How do you grip a surface where greasy side chains sit among charged ones? This site on RNA polymerase subunit sigma-70 from Sphingobacteriaceae mixes leucines and tyrosines with lysines, arginines and aspartates, spread over helices and a short loop. A binder has to cover the nonpolar parts without burying charges that have no partner.

The target sequence: MEESIFIKQINDCKGLILKLIGLYAYSINDRNDLYQEILLNAWKGINSFKGNSKFSTWLYKVALNTILTYNRNYKKPISYHSAMEDLIIPVAPQSETREDVQRLHQAIRKLDETDRVIVTLHLEGYENPEISDILGISANYVGVKLFRIKNQLQTFLTQL

The starting binder, a nanobody: QVQLQESGGGLVQAGGSLRLSCTASGRTSSLYVTGWFRQAPGKDREFVAAIYLSDDYLDNAGSVKGRFTISRDNAKNTVYLQMNSLKPEDTAVYYCAANRNERIGHEEFIEYWGQGTQVTVSS

Modelled complex:
């Protein structure tokens, strides 16, 4: 693939990649590092893309693998005292609706790694078979996980 | 660190039944899900069925729903695939598959494979 075409296709997918990074990154510096690492890994792996799926589906697999590997390798478990609250991503001043979105993102961050991805893709409008292709979970079990995730999020939101 | 061994394959008439077994050994307590894939000649491996070991959720591909039943015997570390009303289209090598996470739907995510057992359904 020619580099200019690759860059164009990456840019078409940038919005969701940044959203996925935002669910896992602890700081602005980590966000920049993760984005650059995703670009590098996608370029290194472009020959493994056979065209059997959408480029965006393949790229989201690369992005998720990069993010999860980065978090495992470069971020250690930290003490439990308000660690997640210290890492809350700043938001622009906004109405009460903005606060509700931030609370939802905080609740999603309490989910385990796989569940965060499932619900994020669901909220972006991906259907269960598409989520199955990206994550390798069966399409039926994606539905089971989404039901459980929605219940977990309701619980987390009542506690925030 | 986990080994899977299938048994129970063979030749059967259309409409007949077979029961496949998959026995796990090694660090089996780390497994999240165990299931079955099959590969017909000239085709990719496809998901057939799975059982999720923490909650006993049973998952069947649409093509075998109602005909195949997955179950387990924890005392024997064994998962069974009961195949009823077999059709010539079910002819394939059947592979036991397992993972330490929930990714059992697509072959590229599978950590542990058995060697496969042939099932042949004659007309």
């Amino acid at each position: 693939m020619e580099e200019s075409i690759f860059i164009k296709q990456i840019n078409d997918c940038k919005g969701l990649i940044l959203k996925l990074i935002g669910l896992y990154a602890y700081s602005i510096n980590d966000r920049n590092d993760l984005y650059q690492e995703i670009l590098l890994n996608a370029w290194k792996g472009i020959n493994s893309f056979k065209g059997n799926s959408k480029f965006s589906t393949w790229l989201y697999k690369v992005a998720l693998n990069t993010i999860l590997t980065y978090n495992r390798n470069y971020k250690k478990p930290i003490s439990y005292h308000s660690a997640m609250e210290d890492l809350i991503i700043p938001v622009a001043p906004q109405s009460e609706t903005r606060e509700d979105v931030q609370r939802l993102h905080q609740a999603i961050r309490k989910l385990d790694e796989t569940d965060r991805v499932i619900v994020t893709l669901h909220l972006e409008g991906y259907e269960n078979p598409e989520i199955s292709d990206i994550l390798g979970i069966s399409a039926n079990y994606v539905g089971v996980k989404l039901f459980r995730i929605k219940n977990q999020l309701q619980t987390f939101l009542t506690q925030l | 660190q986990v080994q899977l061994q299938e048994s129970g394959g063979g030749l059967v008439q259309a409409g007949g039944s077979l029961r496949l077994s998959c026995t796990a050994s090694g660090r089996t307590s780390s497994l999240y899900v165990t299931g079955w894939f099959r590969q017909a000649p000239g085709k990719d491996r496809e998901f057939v069925a799975a059982i999720y070991l923490s909650d006993d959720y049973l998952d069947n591909a649409g093509s075998v729903k109602g005909r195949f039943t997955i179950s387990r015997d924890n005392a024997k570390n064994t998962v069974y695939l009961q195949m009823n009303s077999l059709k010539p289209e079910d002819t394939a090598v059947y592979y036991c598959a397992a993972n330490r996470n929930e990714r059992i739907g697509h072959e590229e995510f599978i950590e542990y494979w058995g060697q496969g057992t042939q099932v042949t359904v004659s007309s």

Residues are numbered sequentially along each chain, not by an antibody scheme. All structures and binding changes here are computational predictions, not laboratory observations.

At the start, the nanobody's CDR2 rests Tyr52 and Tyr57 against target Tyr141 and pairs Asp55 with target Arg148. Its CDR3 hydrogen-bonds to the backbone of target Gly136. Each candidate makes substitutions in the best nanobody so far, the parent.

## Candidate 1

L58T+R103F ranks better and becomes the parent. In CDR3, Arg103 lay against target Leu135 and Gly136, hydrogen-bonding to the former's backbone. Phe103 instead meets target Leu68, Thr114, Val117 and Leu135, a largely nonpolar patch that should suit an aromatic ring. CDR2 position 58 makes no lasting contact either way, so Phe103 is the likelier contributor, although the two arrive together.

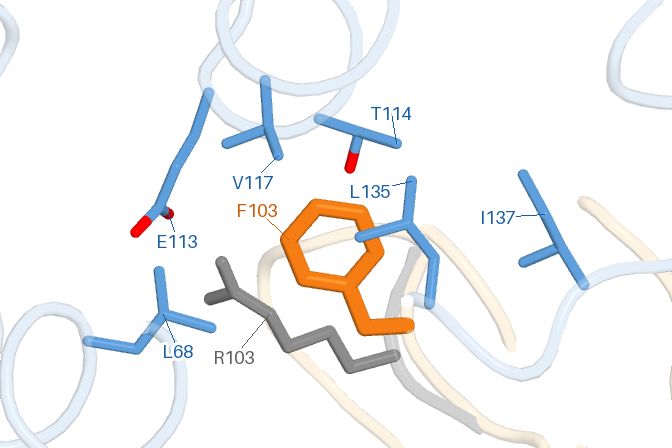
R103F among target Leu68, Thr114, Val117 and Leu135, with the old side chain gray, the new one orange and the target blue. Each close-up shows one of several predicted models, with close polar atoms joined by dashes; the text counts only contacts that most of the models share.

## Candidate 2

With Y52V+F103L, the design ranks far worse. Both substitutions remove rings, one from beside target Tyr141 and one from the nonpolar patch. Smaller side chains may leave gaps, but the model cannot place this variant reliably enough to tell.

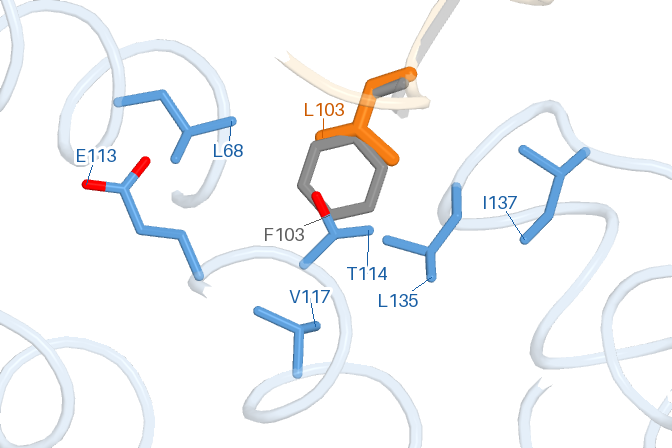
F103L near target Leu68, Val117 and Leu135.

## Candidate 3

F103Y+F109Q is expected to hurt badly. The parent's Phe109, also in CDR3, covers target Lys61, Leu64, Asn65 and Leu135. No dependable complex emerges, but both substitutions add polar groups that could be costly to bury against leucines.

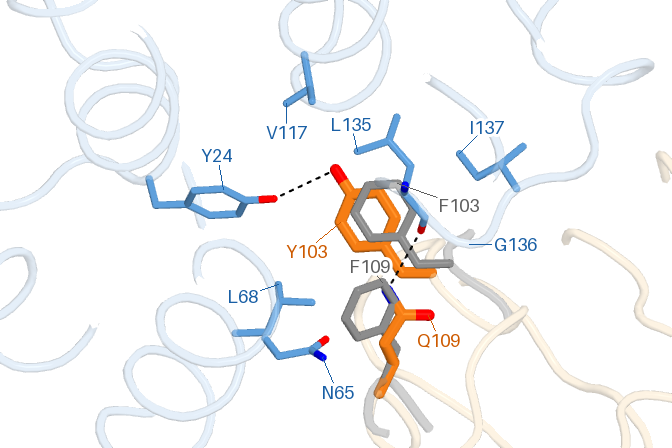
F103Y+F109Q with target Asn65, Leu68, Val117 and Leu135.

## Candidate 4

Y52R+R100F ranks far below the parent. It removes CDR3's Arg100 from near the like-charged target Arg72, but also trades the ring against target Tyr141 for a flexible cation. That loss may outweigh any relief, though the new geometry is uncertain.

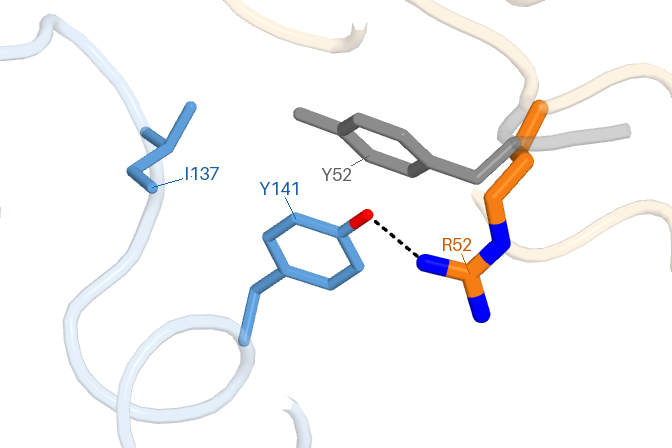
Y52R beside target Ile137 and Tyr141.

## Candidate 5

The modelled interface deteriorates sharply with Y57F+F103W. Position 57, next to target Tyr141, loses only a hydroxyl, while position 103 grows a second ring. Tryptophan may crowd the nonpolar patch, but there is no trustworthy placement to confirm it.

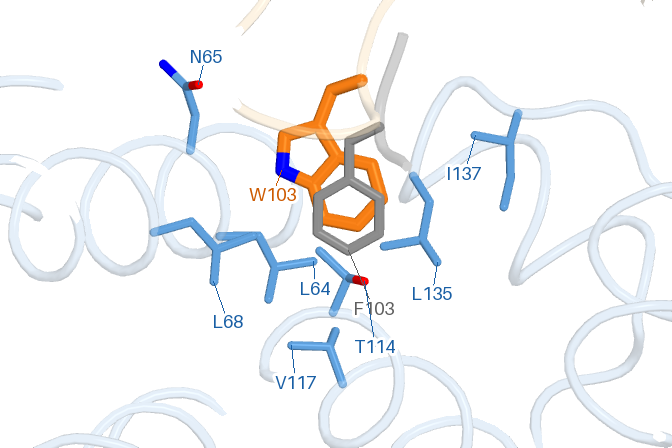
F103W amid target Leu64, Leu68, Val117 and Leu135.

## Candidate 6

Y57F+E102K also ranks far worse. Phe57 still touches target Tyr141. In CDR3, Lys102 exchanges glutamate's salt bridge to target Lys145 for one to target Asp112, while binder Glu108 loses its bridge to target Lys61. A positive charge near Lys145 is a plausible culprit, although its effect is not isolated.

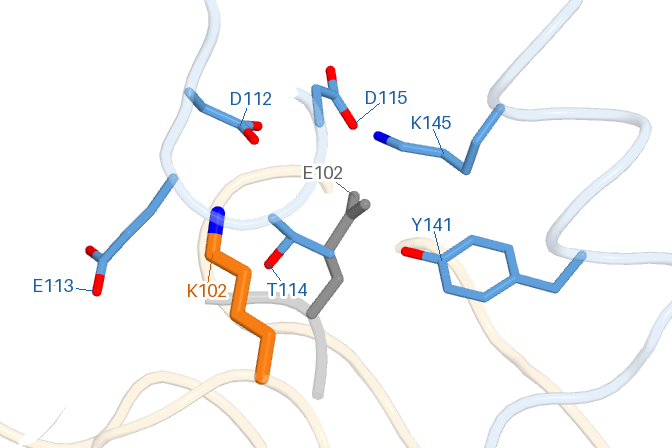
E102K with target Asp112, Thr114, Asp115 and Lys145.

## Candidate 7

D55Y+F103W is expected to hurt greatly. Asp55 had a salt bridge to target Arg148 and a hydrogen bond to target Tyr141, and neutral tyrosine cannot replace that charge. With tryptophan again at 103 and the complex unresolved, the blame cannot be divided.

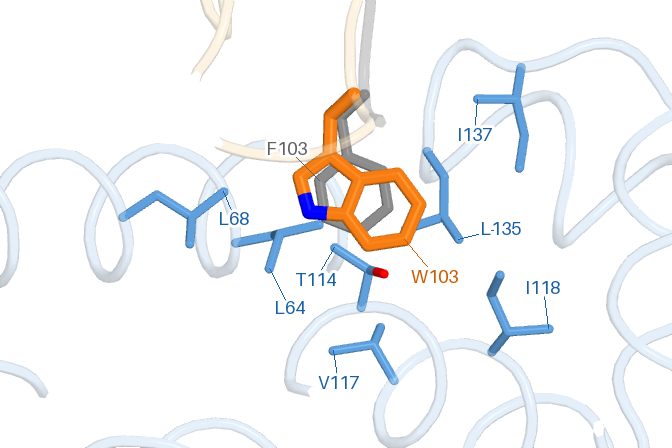
F103W near target Leu68, Val117, Ile118 and Leu135.

## Candidate 8

Y52E+D59E+F109V drops far down the ranking and yields no convincing arrangement. In CDR2, Asp59 only grazed target Ser138, so the likelier costs are the rings lost from target Tyr141 and from around target Leu64.

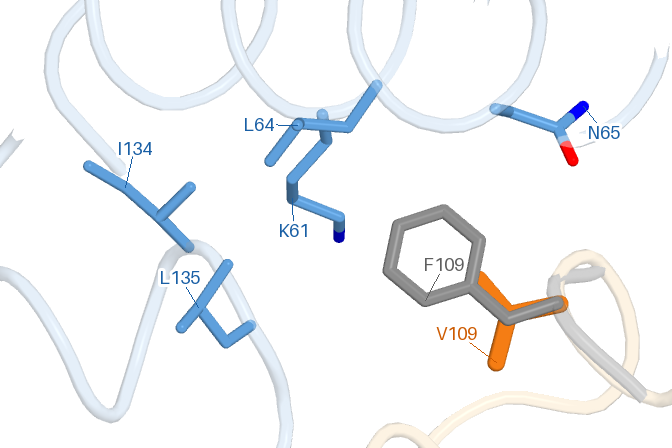
F109V overlaid on the parent's pose, by target Lys61, Leu64, Asn65 and Leu135.

## Candidate 9

With G105D+E108W, the modelled interface deteriorates severely. In the parent's CDR3, Gly105 bonds backbone to backbone with target Gly136, and Glu108 pairs with target Lys61. Tryptophan forfeits that charge pair and aspartate may suit the loop poorly, but the new contacts cannot be read reliably.

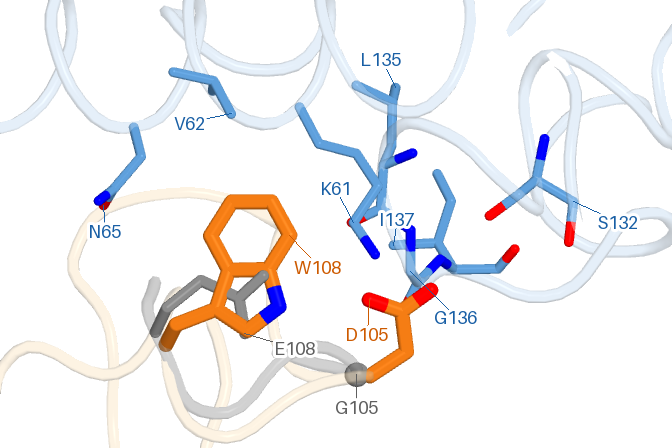
G105D+E108W overlaid on the parent's pose, near target Lys61, Asn65 and Gly136.

## Candidate 10

Y52L+Y57P ranks far worse, without a credible docking position. Both tyrosines that met target Tyr141 are gone, and proline may also distort the CDR2 backbone.

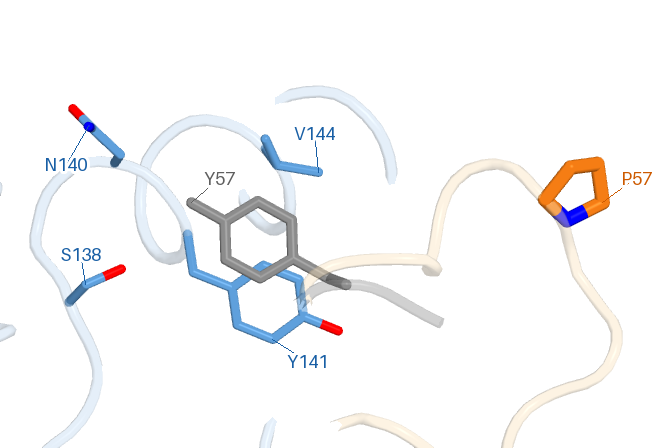
Y57P overlaid on the parent's pose, beside target Asn140, Tyr141 and Val144.

## Candidate 11

The modelled interface improves with E102L+H106Y, making this the new parent. Leu102 gives up the bridge to target Lys145, but removes a like charge near target Asp115 and reaches target Leu135 and Ile137. Further along CDR3, Tyr106 keeps histidine's contact with target Lys61 and Gly136 while adding hydrogen bonds to target Lys61 and Asp133. Either change could account for the gain.

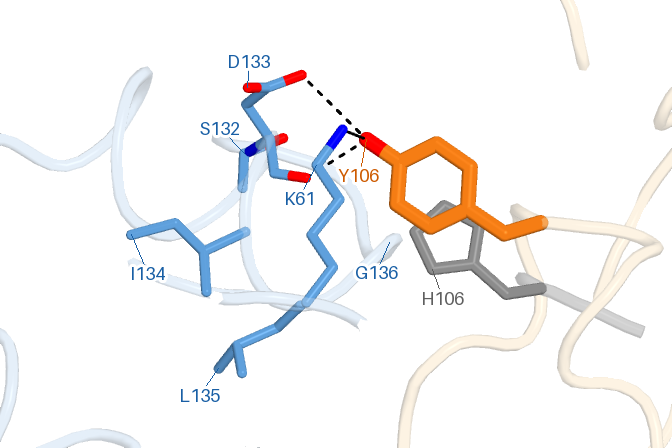
H106Y with target Lys61, Asp133 and Gly136.

## Candidate 12

Y52H+L102E+G105R is expected to help and is carried forward. His52 keeps a ring against target Tyr141, and the restored Glu102 regains target Lys145. Arg105 preserves the backbone bond to target Gly136 and adds packing there, so glycine is not required. The whole nanobody shifts and its Glu108 bridges to target Lys61, making the gain hard to assign.

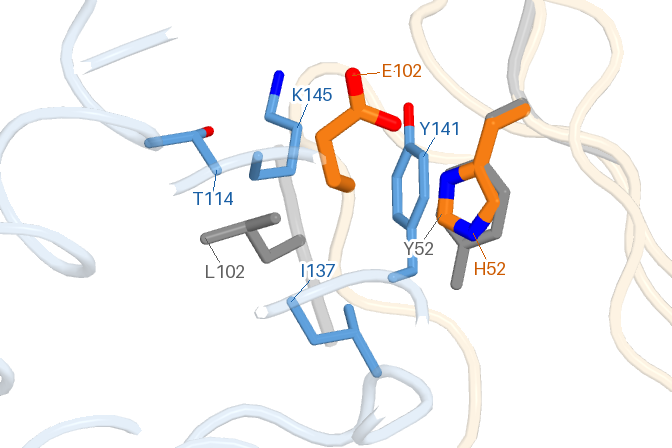
L102E and Y52H, with the old binder overlaid on the new pose, near target Thr114, Tyr141 and Lys145.

## Candidate 13

E107P+F109W ranks worse. Trp109 retains phenylalanine's neighbours and adds a hydrogen bond to target Asn65, while CDR3 position 107 has no stable contact before or after. However, binder Phe103 loses target Leu64, and binder Glu108 loses its salt bridge. Extra bulk or a stiffer backbone may unsettle the loop.

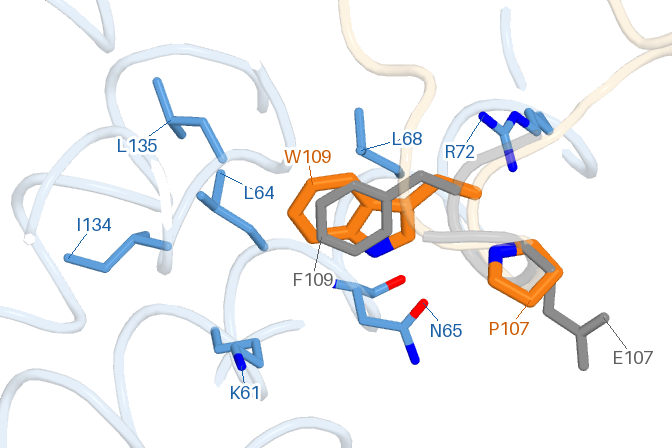
E107P+F109W by target Lys61, Leu64, Asn65 and Leu68.

## Candidate 14

E102D+R105K leaves the ranking about level, so the parent stays. Asp102 still pairs with target Lys145 and adds hydrogen bonds to target Thr114. Lys105 holds the backbone bond to target Gly136. With both charges conserved, exact side-chain shape seems to matter little.

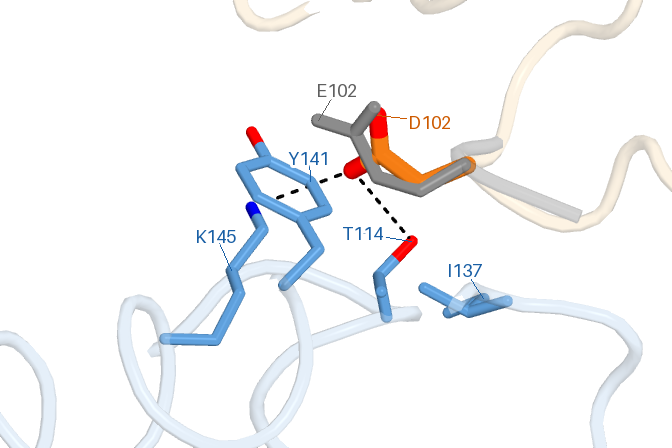
E102D beside target Thr114 and Lys145.

## Candidate 15

H52D+D55W+Y106A is expected to hurt substantially. It removes the ring by target Tyr141, the acid paired with target Arg148, and the tyrosine spanning target Lys61 and Asp133. The model settles on no clear complex, and any of these losses could contribute.

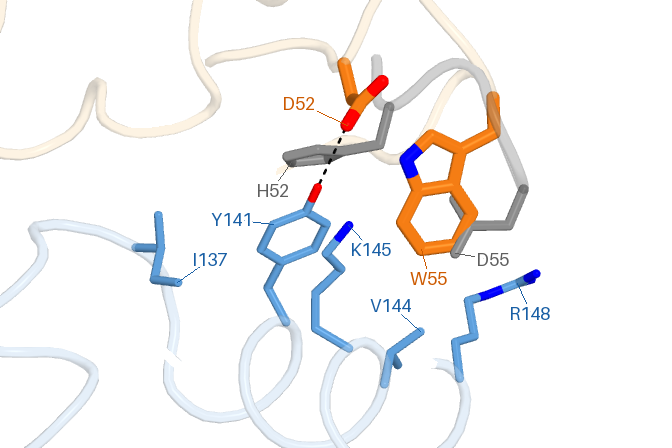
D55W and H52D near target Tyr141, Lys145 and Arg148.

## Candidate 16

For D55G+Y57Q, the ranking is far worse and the placement unreliable. Glycine cannot reproduce Asp55's bonds to target Tyr141 and Arg148, and glutamine lacks the flat face that Tyr57 offered target Asn140 and Tyr141. CDR2 probably loses much of its predicted grip.

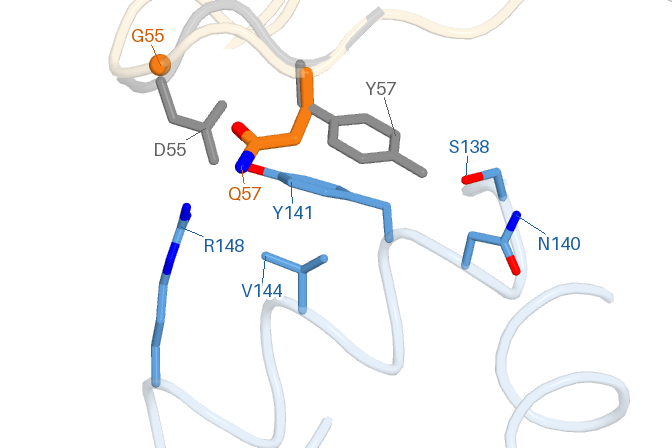
D55G+Y57Q overlaid on the parent's pose, with target Asn140, Tyr141 and Arg148.

## Candidate 17

The modelled interface deteriorates steeply with Y32S+Y106V+F109M. CDR1's Tyr32 only brushed target Asp112, and serine makes no steady contact. Val106 retains just target Lys61, while Met109 lets go of target Leu68 and Leu135. Thinner CDR3 packing is a likely cause, alongside the loss of binder Glu108's salt bridge.

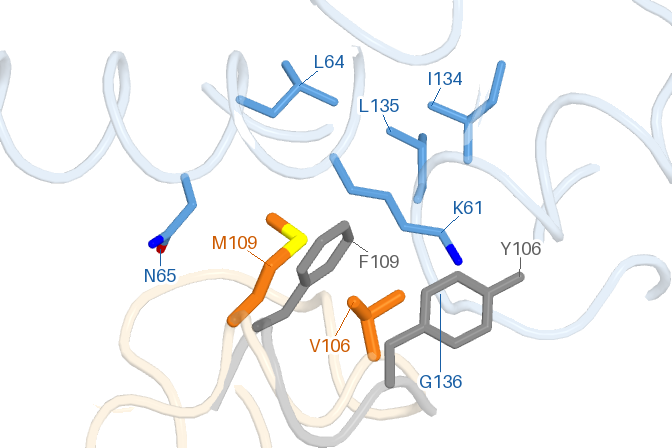
Y106V and F109M, with the old binder overlaid on the new pose, near target Lys61, Leu64 and Leu135.

## What this target wants

Candidate 12 is the best overall. It carries Y52H+L58T+R103F+G105R+H106Y, ranks far better than the start, and has a confidently predicted interface.

Its sequence: QVQLQESGGGLVQAGGSLRLSCTASGRTSSLYVTGWFRQAPGKDREFVAAIHLSDDYTDNAGSVKGRFTISRDNAKNTVYLQMNSLKPEDTAVYYCAANRNEFIRYEEFIEYWGQGTQVTVSS

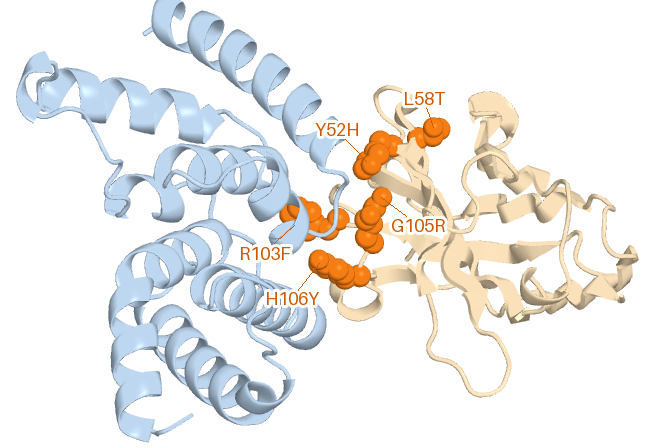
The final complex, with the target pale blue, the binder pale orange and side chains that differ from the start as orange spheres.

Because substitutions always come in groups, preferences at single positions are inferences. In CDR3, the predictions favor phenylalanines at 103 and 109 over target Leu64, Leu68 and Leu135, and tyrosine at 106 against target Lys61 and Asp133. Binder positions 104 and 105 hold target Gly136 through their backbones, with room for arginine or lysine at 105. In CDR2, rings are favored against target Tyr141: histidine or tyrosine at 52, and tyrosine at 57.

Around this packing, the predictions favor binder acids facing target bases: Asp55 with Arg148, Glu108 with Lys61, and glutamate or aspartate at 102 with Lys145, although leucine is also accommodated at 102. They argue against stripping out the interface rings, enlarging either phenylalanine to tryptophan, placing lysine at 102, or giving up the acids at 55 and 108.